# Mutating a nanobody against the endoribonuclease YoeB

The target is bacterial YoeB: MKIVWDENAWDDYVWWQGQDRKILRRINALIQDIARNGNEGIGKPEPLKHGFQGYWSRRINDEHRLVYRTTGDEIRVAQCRYHYGR

The starting nanobody (VHH) is: EVQLVESGGGLVQPGGSLRLSCAASGFTFSSYGMSWVRQAPGKGLEWIGRISSKGRLNYNPSLKSLVTISRDNSKNTLYLQMNSLRAEDTATYYCARESRIVEIEPDGYLDPYDYWGQGTTVTVSS

Predicted complex (target, then binder):
Amino acid sequence: MKIVWDENAWDDYVWWQGQDRKILRRINALIQDIARNGNEGIGKPEPLKHGFQGYWSRRINDEHRLVYRTTGDEIRVAQCRYHYGR
Amino acid sequence: EVQLVESGGGLVQPGGSLRLSCAASGFTFSSYGMSWVRQAPGKGLEWIGRISSKGRLNYNPSLKSLVTISRDNSKNTLYLQMNSLRAEDTATYYCARESRIVEIEPDGYLDPYDYWGQGTTVTVSS
């Protein structure tokens, strides 16, 4: 199972390393859960629409979402900072 | 073949400054984020900071005021400027290429670096 990071998502992931390691650990937990369970599991998985067909979100906290897409052996991360899709 | 070669290490007095270089070859340097990491004798790795392919910087908060990272894409070279050096900054300094494609290990570990340099040693001593 591979994680493929959009450049902006990767920049924000590294930014969390310098800001709040609890959030980084939450993001890692969500990714592991996606790898095990796909689009069902922790963080209230919700499908996205309009330009993000095939993408899902999971809650990091009230302000931040993990936005991702799964394919057979890849998890593609589009965002891990801010609230997308609203 | 991807190669990363650090240089510029050596002996420096406390309070001094030093600039390290990392020469990159075998890949499109301008397309990759790069990190500096150090290892003091007998200690684990300590992340110093990174610069993205577009020049965005992130630093270890405990080192932020002492270091500056830059890159020169025309020379395929990554730089680490260090100021006000102390004995505790004695370490081997490595550059590493960031991979945005990361395999999930069975224990959940994520290793973001796919290539490392050989390291250059900095000794801070009077």

Numbering runs sequentially along each chain and follows no antibody scheme. Every structure here is a prediction, and every binding outcome is computed from it rather than measured.

The site combines YoeB's N-terminal strand with neighbouring helices. In the nanobody's CDR3, Arg100, Val102 and Ile104 make backbone hydrogen bonds to target Trp5, Ile3 and Met1, while binder Glu98, Arg100 and Pro112 gather around target Trp10. From CDR2, Arg50 and Arg56 form salt bridges with target Asp11, and Lys54 with target Glu7. Each candidate carries mutations to the incumbent, the best nanobody so far.

## Arg50 to Ile and Arg100 to Lys

With Arg50 to Ile and Arg100 to Lys, the modelled interface deteriorates sharply. Isoleucine cannot keep the salt bridge to target Asp11, and lysine lacks arginine's flat guanidinium group for packing near target Trp5 and Trp10. Either could matter, but no reliable pose emerges to check.

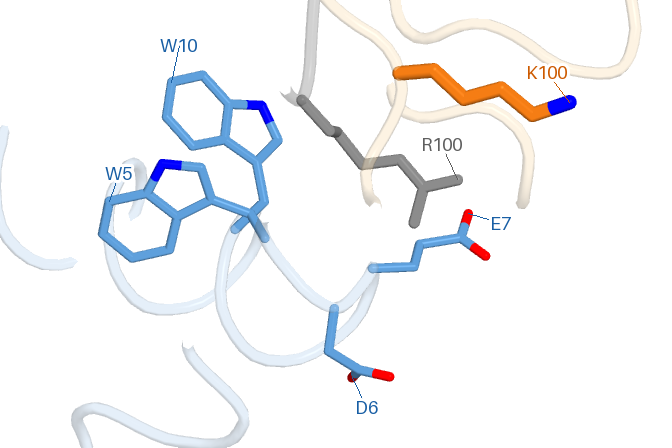
Arg100 to Lys, overlaid on the earlier pose, with the old side chain gray, the new one orange and target Trp5, Asp6, Glu7 and Trp10 blue. Here and below, any dashes link polar atoms that lie close in one sampled model; the text goes by what most predictions agree on, which may be fewer bonds.

## Ile101 to Leu

Ile101 to Leu is computed to be unfavorable. The isoleucine rests against target Lys2 and Val4, whereas the leucine's placement is uncertain. A β-branched residue may better support the extended backbone that pairs with YoeB's strand.

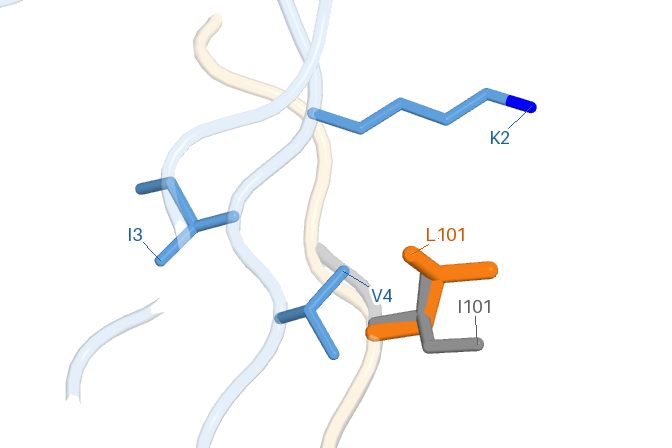
Ile101 to Leu beside target Lys2, Ile3 and Val4.

## Ile101 to Leu and Gly108 to Gln

Combining Ile101 to Leu with Gly108 to Gln is predicted to destabilize the complex. Binder Gly108 only grazes target Gln32, and the candidate has no dependable pose. The leucine alone is already unfavorable, so all we learn of the glutamine is that it brings no rescue.

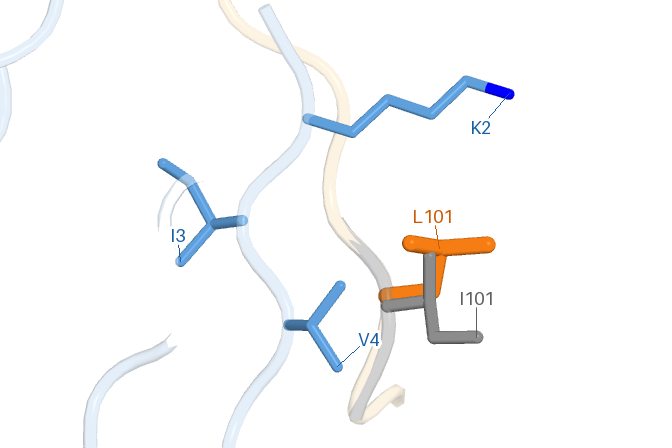
Ile101 to Leu in the double mutant, with target Lys2, Ile3 and Val4.

## Ser52 to Asn and Ile104 to Trp

Ser52 to Asn with Ile104 to Trp leaves the modelled interface about as good as before, and the incumbent stays. Asn52 gains a hydrogen bond to target Asp11. Trp104 keeps the backbone bond to target Met1 but trades Ile3 for Gln32 and Ala35, and binder Pro106 bonds to target Gln32. Meanwhile binder Arg100 loses its packing on target Trp5 and Trp10, and Ile101 leaves target Val4, so gains and losses seem to cancel.

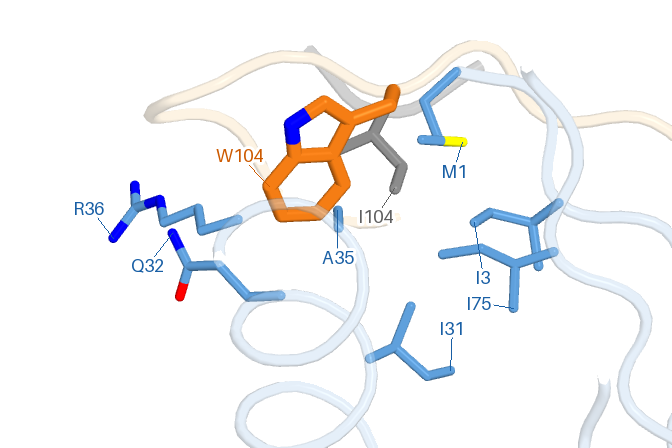
Ile104 to Trp among target Met1, Ile3, Gln32 and Ala35.

## Glu98 to Tyr and Leu110 to Tyr

The modelled interface deteriorates on mutating Glu98 to Tyr and Leu110 to Tyr. Glu98 hydrogen-bonds to target Trp10, and Leu110 lies against target Ile3 and Asn28. Bulky rings may fit poorly at either spot, though the new geometry is too uncertain to say.

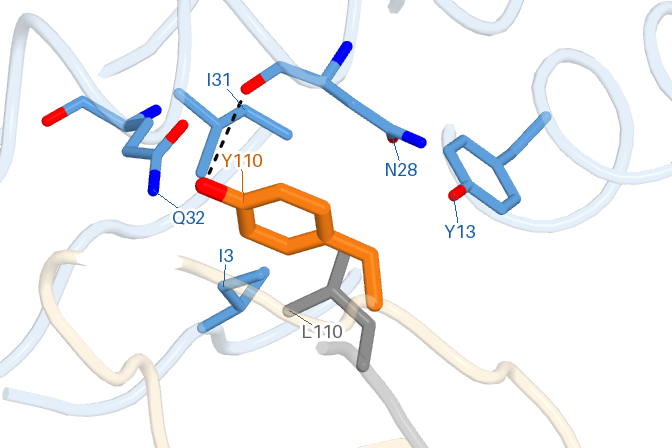
Leu110 to Tyr near target Ile3, Tyr13, Asn28, Ile31 and Gln32.

## Arg50 to Asn and Arg100 to Leu

Arg50 to Asn with Arg100 to Leu is predicted to stabilize the complex greatly, and this candidate becomes the incumbent. Asn50 gives up the salt bridge to target Asp11 but still touches Val14. Leu100 keeps the backbone bond to target Trp5 and the packing on Trp5 and Trp10, losing contact with Glu7.

Leucine plausibly covers the tryptophans without the cost of partly burying a charge, and the smaller asparagine may fit more easily beside target Val14. The credit belongs to the pair.

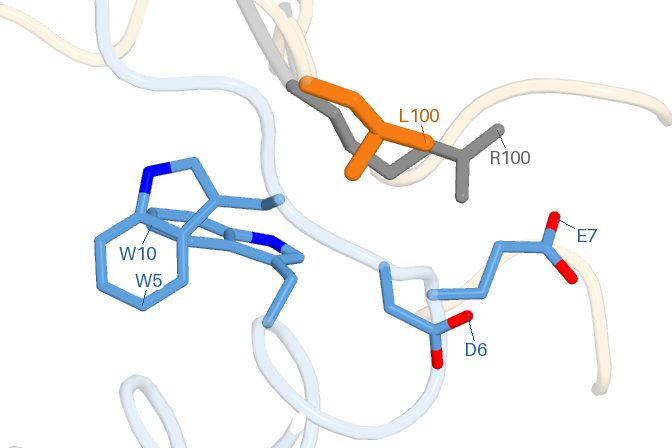
Arg100 to Leu with target Trp5, Asp6, Glu7 and Trp10.

## Arg56 to Thr and Tyr109 to Leu

After Arg56 to Thr and Tyr109 to Leu, the modelled interface improves, and both are carried forward. In the outgoing incumbent, Arg56 lies on target Trp15, close to the like charge of target Arg81. Thr56 makes no lasting contact, and Leu109 merely brushes target Gln32, where the tyrosine had no steady partner. Relief of repulsion is a reasonable reading, though neither mutation is tested alone.

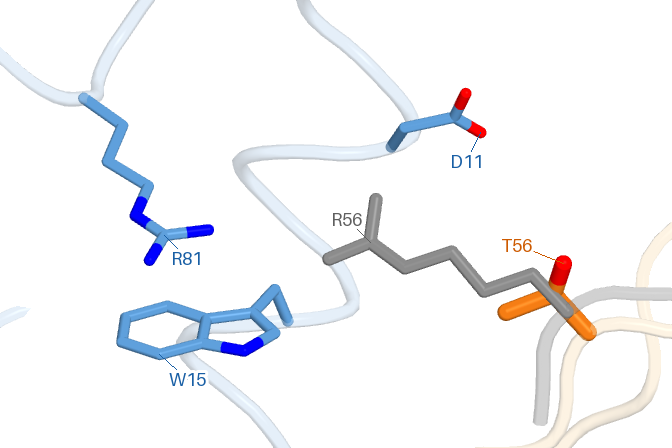
Arg56 to Thr near target Asp11, Trp15 and Arg81.

## Asn50 to Arg and Leu100 to Arg

Reverting Asn50 to Arg and Leu100 to Arg is computed to be highly unfavorable, and the nanobody can no longer be placed with confidence. This supports a preference for smaller, neutral residues against target Val14, the Trp5 and Trp10 patch, or both.

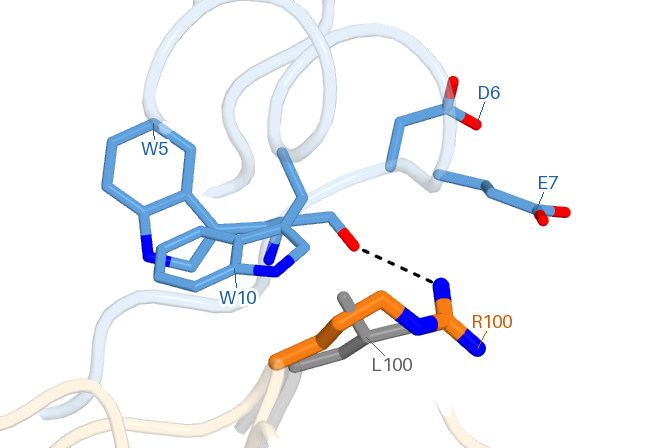
Leu100 to Arg beside target Trp5, Asp6, Glu7 and Trp10.

## Tyr59 to His and Ile104 to Lys

Tyr59 to His with Ile104 to Lys is predicted to destabilize the complex severely. Tyr59 only skims target Gly18, while Ile104 sits against target Met1 and Ile3. A charge on that greasy patch is the likelier problem, but without a trustworthy pose or single mutants this remains a guess.

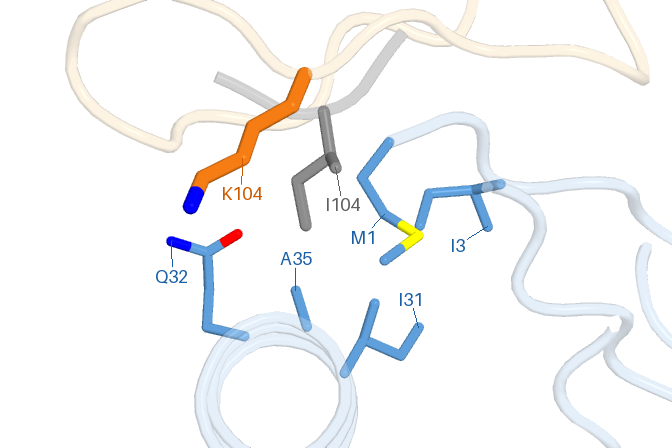
Ile104 to Lys with target Met1, Ile3, Ile31, Gln32 and Ala35.

## Asn58 to Tyr and Gly108 to His

Mutating Asn58 to Tyr and Gly108 to His makes the modelled interface deteriorate badly, leaving no credible pose. In the incumbent, Asn58 contacts target Val14 and the Gly108 backbone hydrogen-bonds to target Gln32. The larger residues might crowd the helix or reshape CDR3.

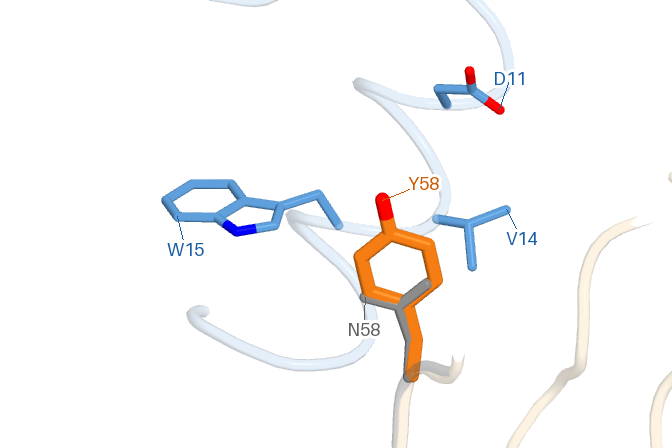
Asn58 to Tyr, overlaid on the earlier pose, near target Asp11, Val14 and Trp15.

## Glu98 to Thr and Leu110 to Gln

Together, Glu98 to Thr and Leu110 to Gln are computed to be strongly unfavorable. Thr98 still touches target Trp10 but loses the hydrogen bond, and Gln110 abandons the leucine's packing on target Ile3 and Asn28. New CDR2 contacts, from Ser53 to target Glu7 and Asn58 to target Trp15, apparently cannot compensate.

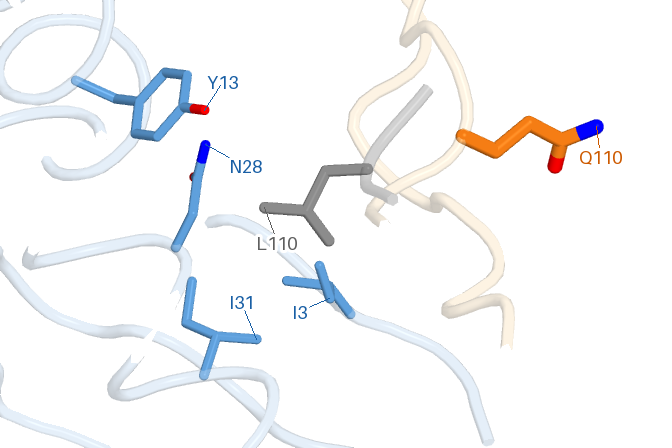
Leu110 to Gln near target Ile3, Tyr13, Asn28 and Ile31.

## Asn58 to Leu and Glu103 to Ile

Asn58 to Leu with Glu103 to Ile brings a large predicted destabilization. Asn58 lies against target Val14 and Glu103 against target Lys2, where an acid may be welcome. The new arrangement is unresolved, and the old contacts do not explain why leucine would fare poorly beside a valine.

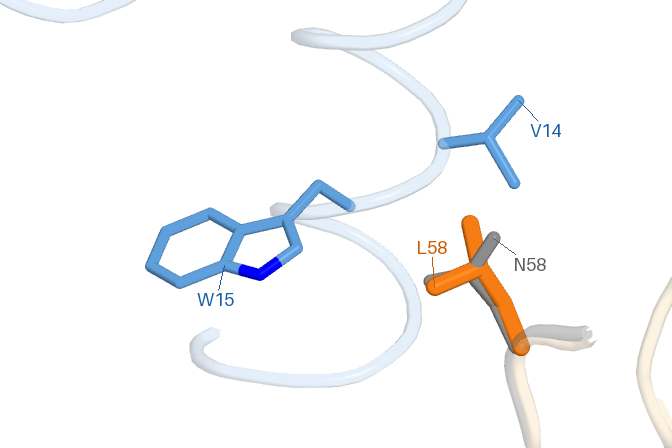
Asn58 to Leu, overlaid on the earlier pose, beside target Val14 and Trp15.

## Glu98 to Met

With Glu98 to Met alone, the modelled interface deteriorates steeply and no convincing pose remains. Glutamate both packs against target Trp10 and hydrogen-bonds to it, presumably at the indole NH. Methionine has similar reach but is a poor acceptor, which suggests that the polar interaction matters.

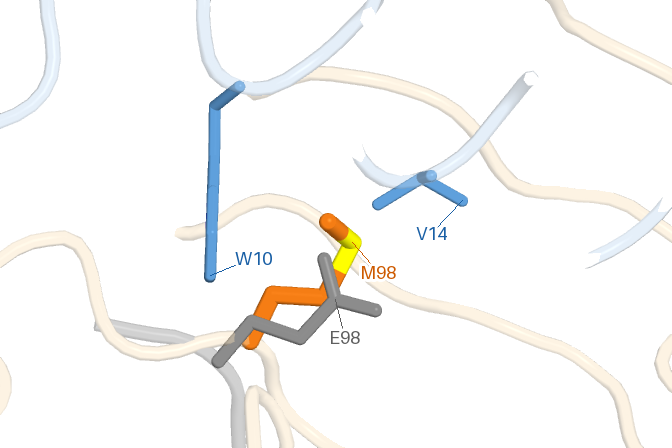
Glu98 to Met beside target Trp10 and Val14.

## Pro112 to Trp

Pro112 to Trp is computed to be favorable and joins the incumbent. Proline touches only target Trp10, whereas tryptophan reaches Ile3, Trp5, Trp10, Tyr13 and Ile31 and hydrogen-bonds to Tyr13. It appears to fill a hydrophobic hollow that proline leaves largely empty.

The loop adjusts around it. Binder Leu110 shifts from target Ile3 to Gln32, Pro106 bonds to that same glutamine, Leu100 meets target Glu7, and Glu103 leaves target Lys2.

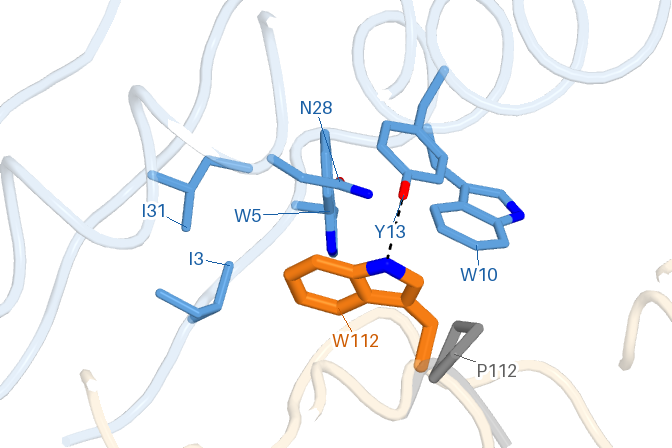
Pro112 to Trp among target Ile3, Trp5, Trp10, Tyr13, Asn28 and Ile31.

## Leu110 to Thr

Leu110 to Thr is predicted to destabilize the complex. The shorter side chain loses target Asn28 and Gln32, binder Pro106 loses its bond to Gln32, and Trp112 slips off target Ile31. Leucine thus seems to brace its neighbours as well as making its own contacts.

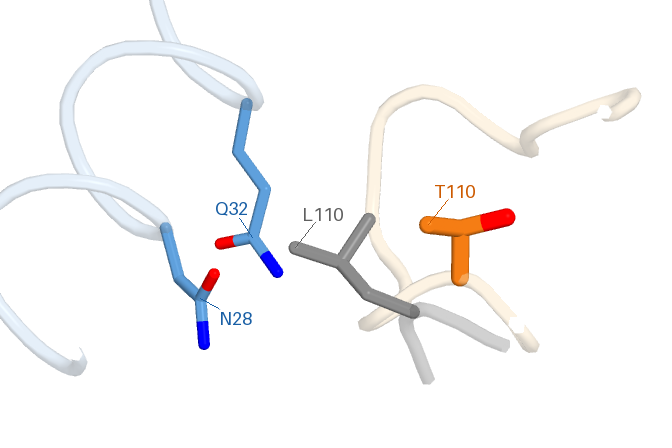
Leu110 to Thr beside target Asn28 and Gln32.

## Asn50 to Arg and Leu100 to Lys

The pairing of Asn50 to Arg and Leu100 to Lys is computed to be very unfavorable, with no well-defined pose. Long cationic side chains again replace the neutral ones at target Val14 and the tryptophan patch, and again we cannot separate the two positions.

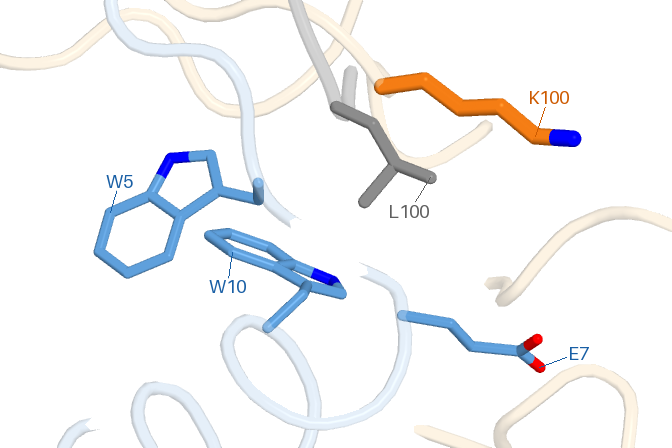
Leu100 to Lys with target Trp5, Glu7 and Trp10.

## Tyr59 to Phe and Leu100 to Pro

On mutating Tyr59 to Phe and Leu100 to Pro, the modelled interface deteriorates greatly. Phe59 keeps the same glancing contact with target Gln17 and Gly18. Pro100 retains a backbone bond to target Trp5 but loses the packing on Trp5, Glu7 and Trp10. That loss is the probable cause, and a new salt bridge from binder Lys54 to target Glu7 does not offset it.

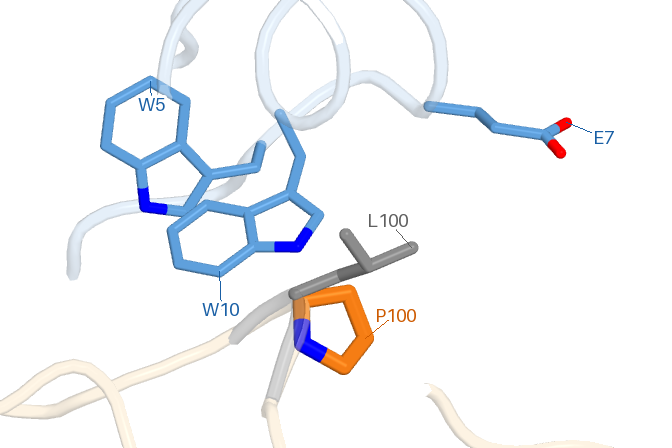
Leu100 to Pro beside target Trp5, Glu7 and Trp10.

## Tyr59 to Leu and Gly108 to Met

Tyr59 to Leu with Gly108 to Met is computed to be unfavorable. Leu59 grazes target Gly18 but no longer Gln17. Met108 preserves the backbone bond to target Gln32, yet binder Pro106 loses its hold on target Gln32 and Ala35, hinting that glycine helps shape this turn.

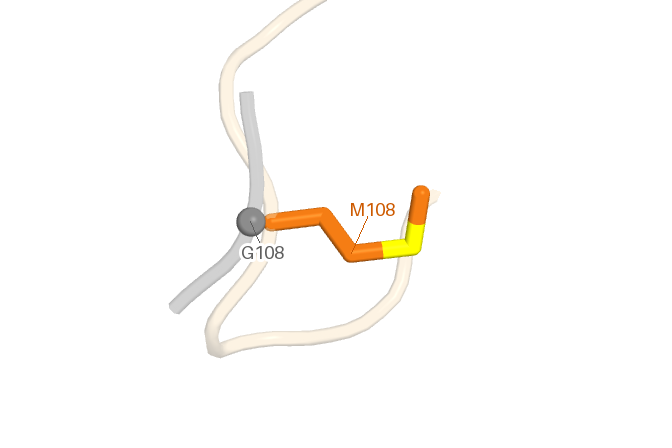
Gly108 to Met, with no target residue near enough to be drawn.

## The final design

The best design overall is the candidate that introduces Trp112: EVQLVESGGGLVQPGGSLRLSCAASGFTFSSYGMSWVRQAPGKGLEWIGNISSKGTLNYNPSLKSLVTISRDNSKNTLYLQMNSLRAEDTATYYCARESLIVEIEPDGLLDWYDYWGQGTTVTVSS

It carries Arg50 to Asn, Arg56 to Thr, Arg100 to Leu, Tyr109 to Leu and Pro112 to Trp. Its interface is confidently modelled and computed to be far more favorable than the starting one.

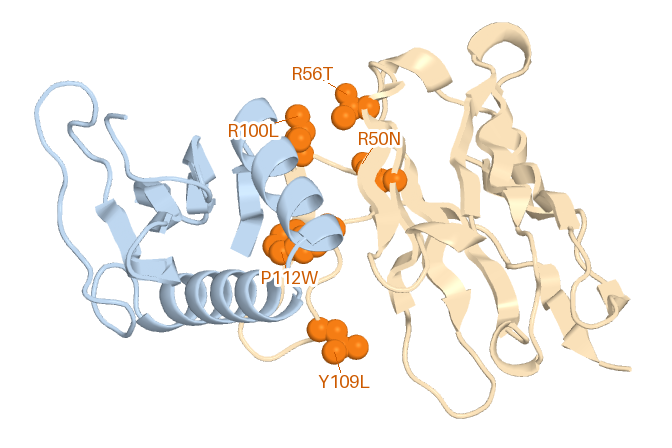
The final complex, with YoeB pale blue, the nanobody pale orange and the side chains that differ from the start as orange spheres.

## What YoeB wants from a binder

The predictions favor an interface carried by CDR3, with the backbone of positions 100, 102 and 104 paired to YoeB's first strand. They prefer isoleucine at 101 and a hydrophobic residue at 104, where tryptophan shows no evident advantage. Around target Trp10 they favor a hydrogen-bond acceptor in Glu98, an aliphatic cover in Leu100, and a large aromatic in Trp112 that extends to target Tyr13 and Ile31.

Further along the loop, Leu110 meets target Asn28 and Gln32, the Pro106 and Gly108 backbones bond to that glutamine, and Asp107 forms a salt bridge with target Arg36. Outside CDR3, framework Trp47 and the compact, neutral Asn50 and Asn58 cover target Val14.

The predictions disfavor losing the acceptor at binder position 98 or shortening Leu110. On the weaker evidence of paired mutations, they also disfavor positive charge at 50, 56, 100 and 104, proline at 100, and bulkier residues at 58 and 108. Salt bridges to target Glu7 and Asp11 look dispensable, since the best modelled complex does without them.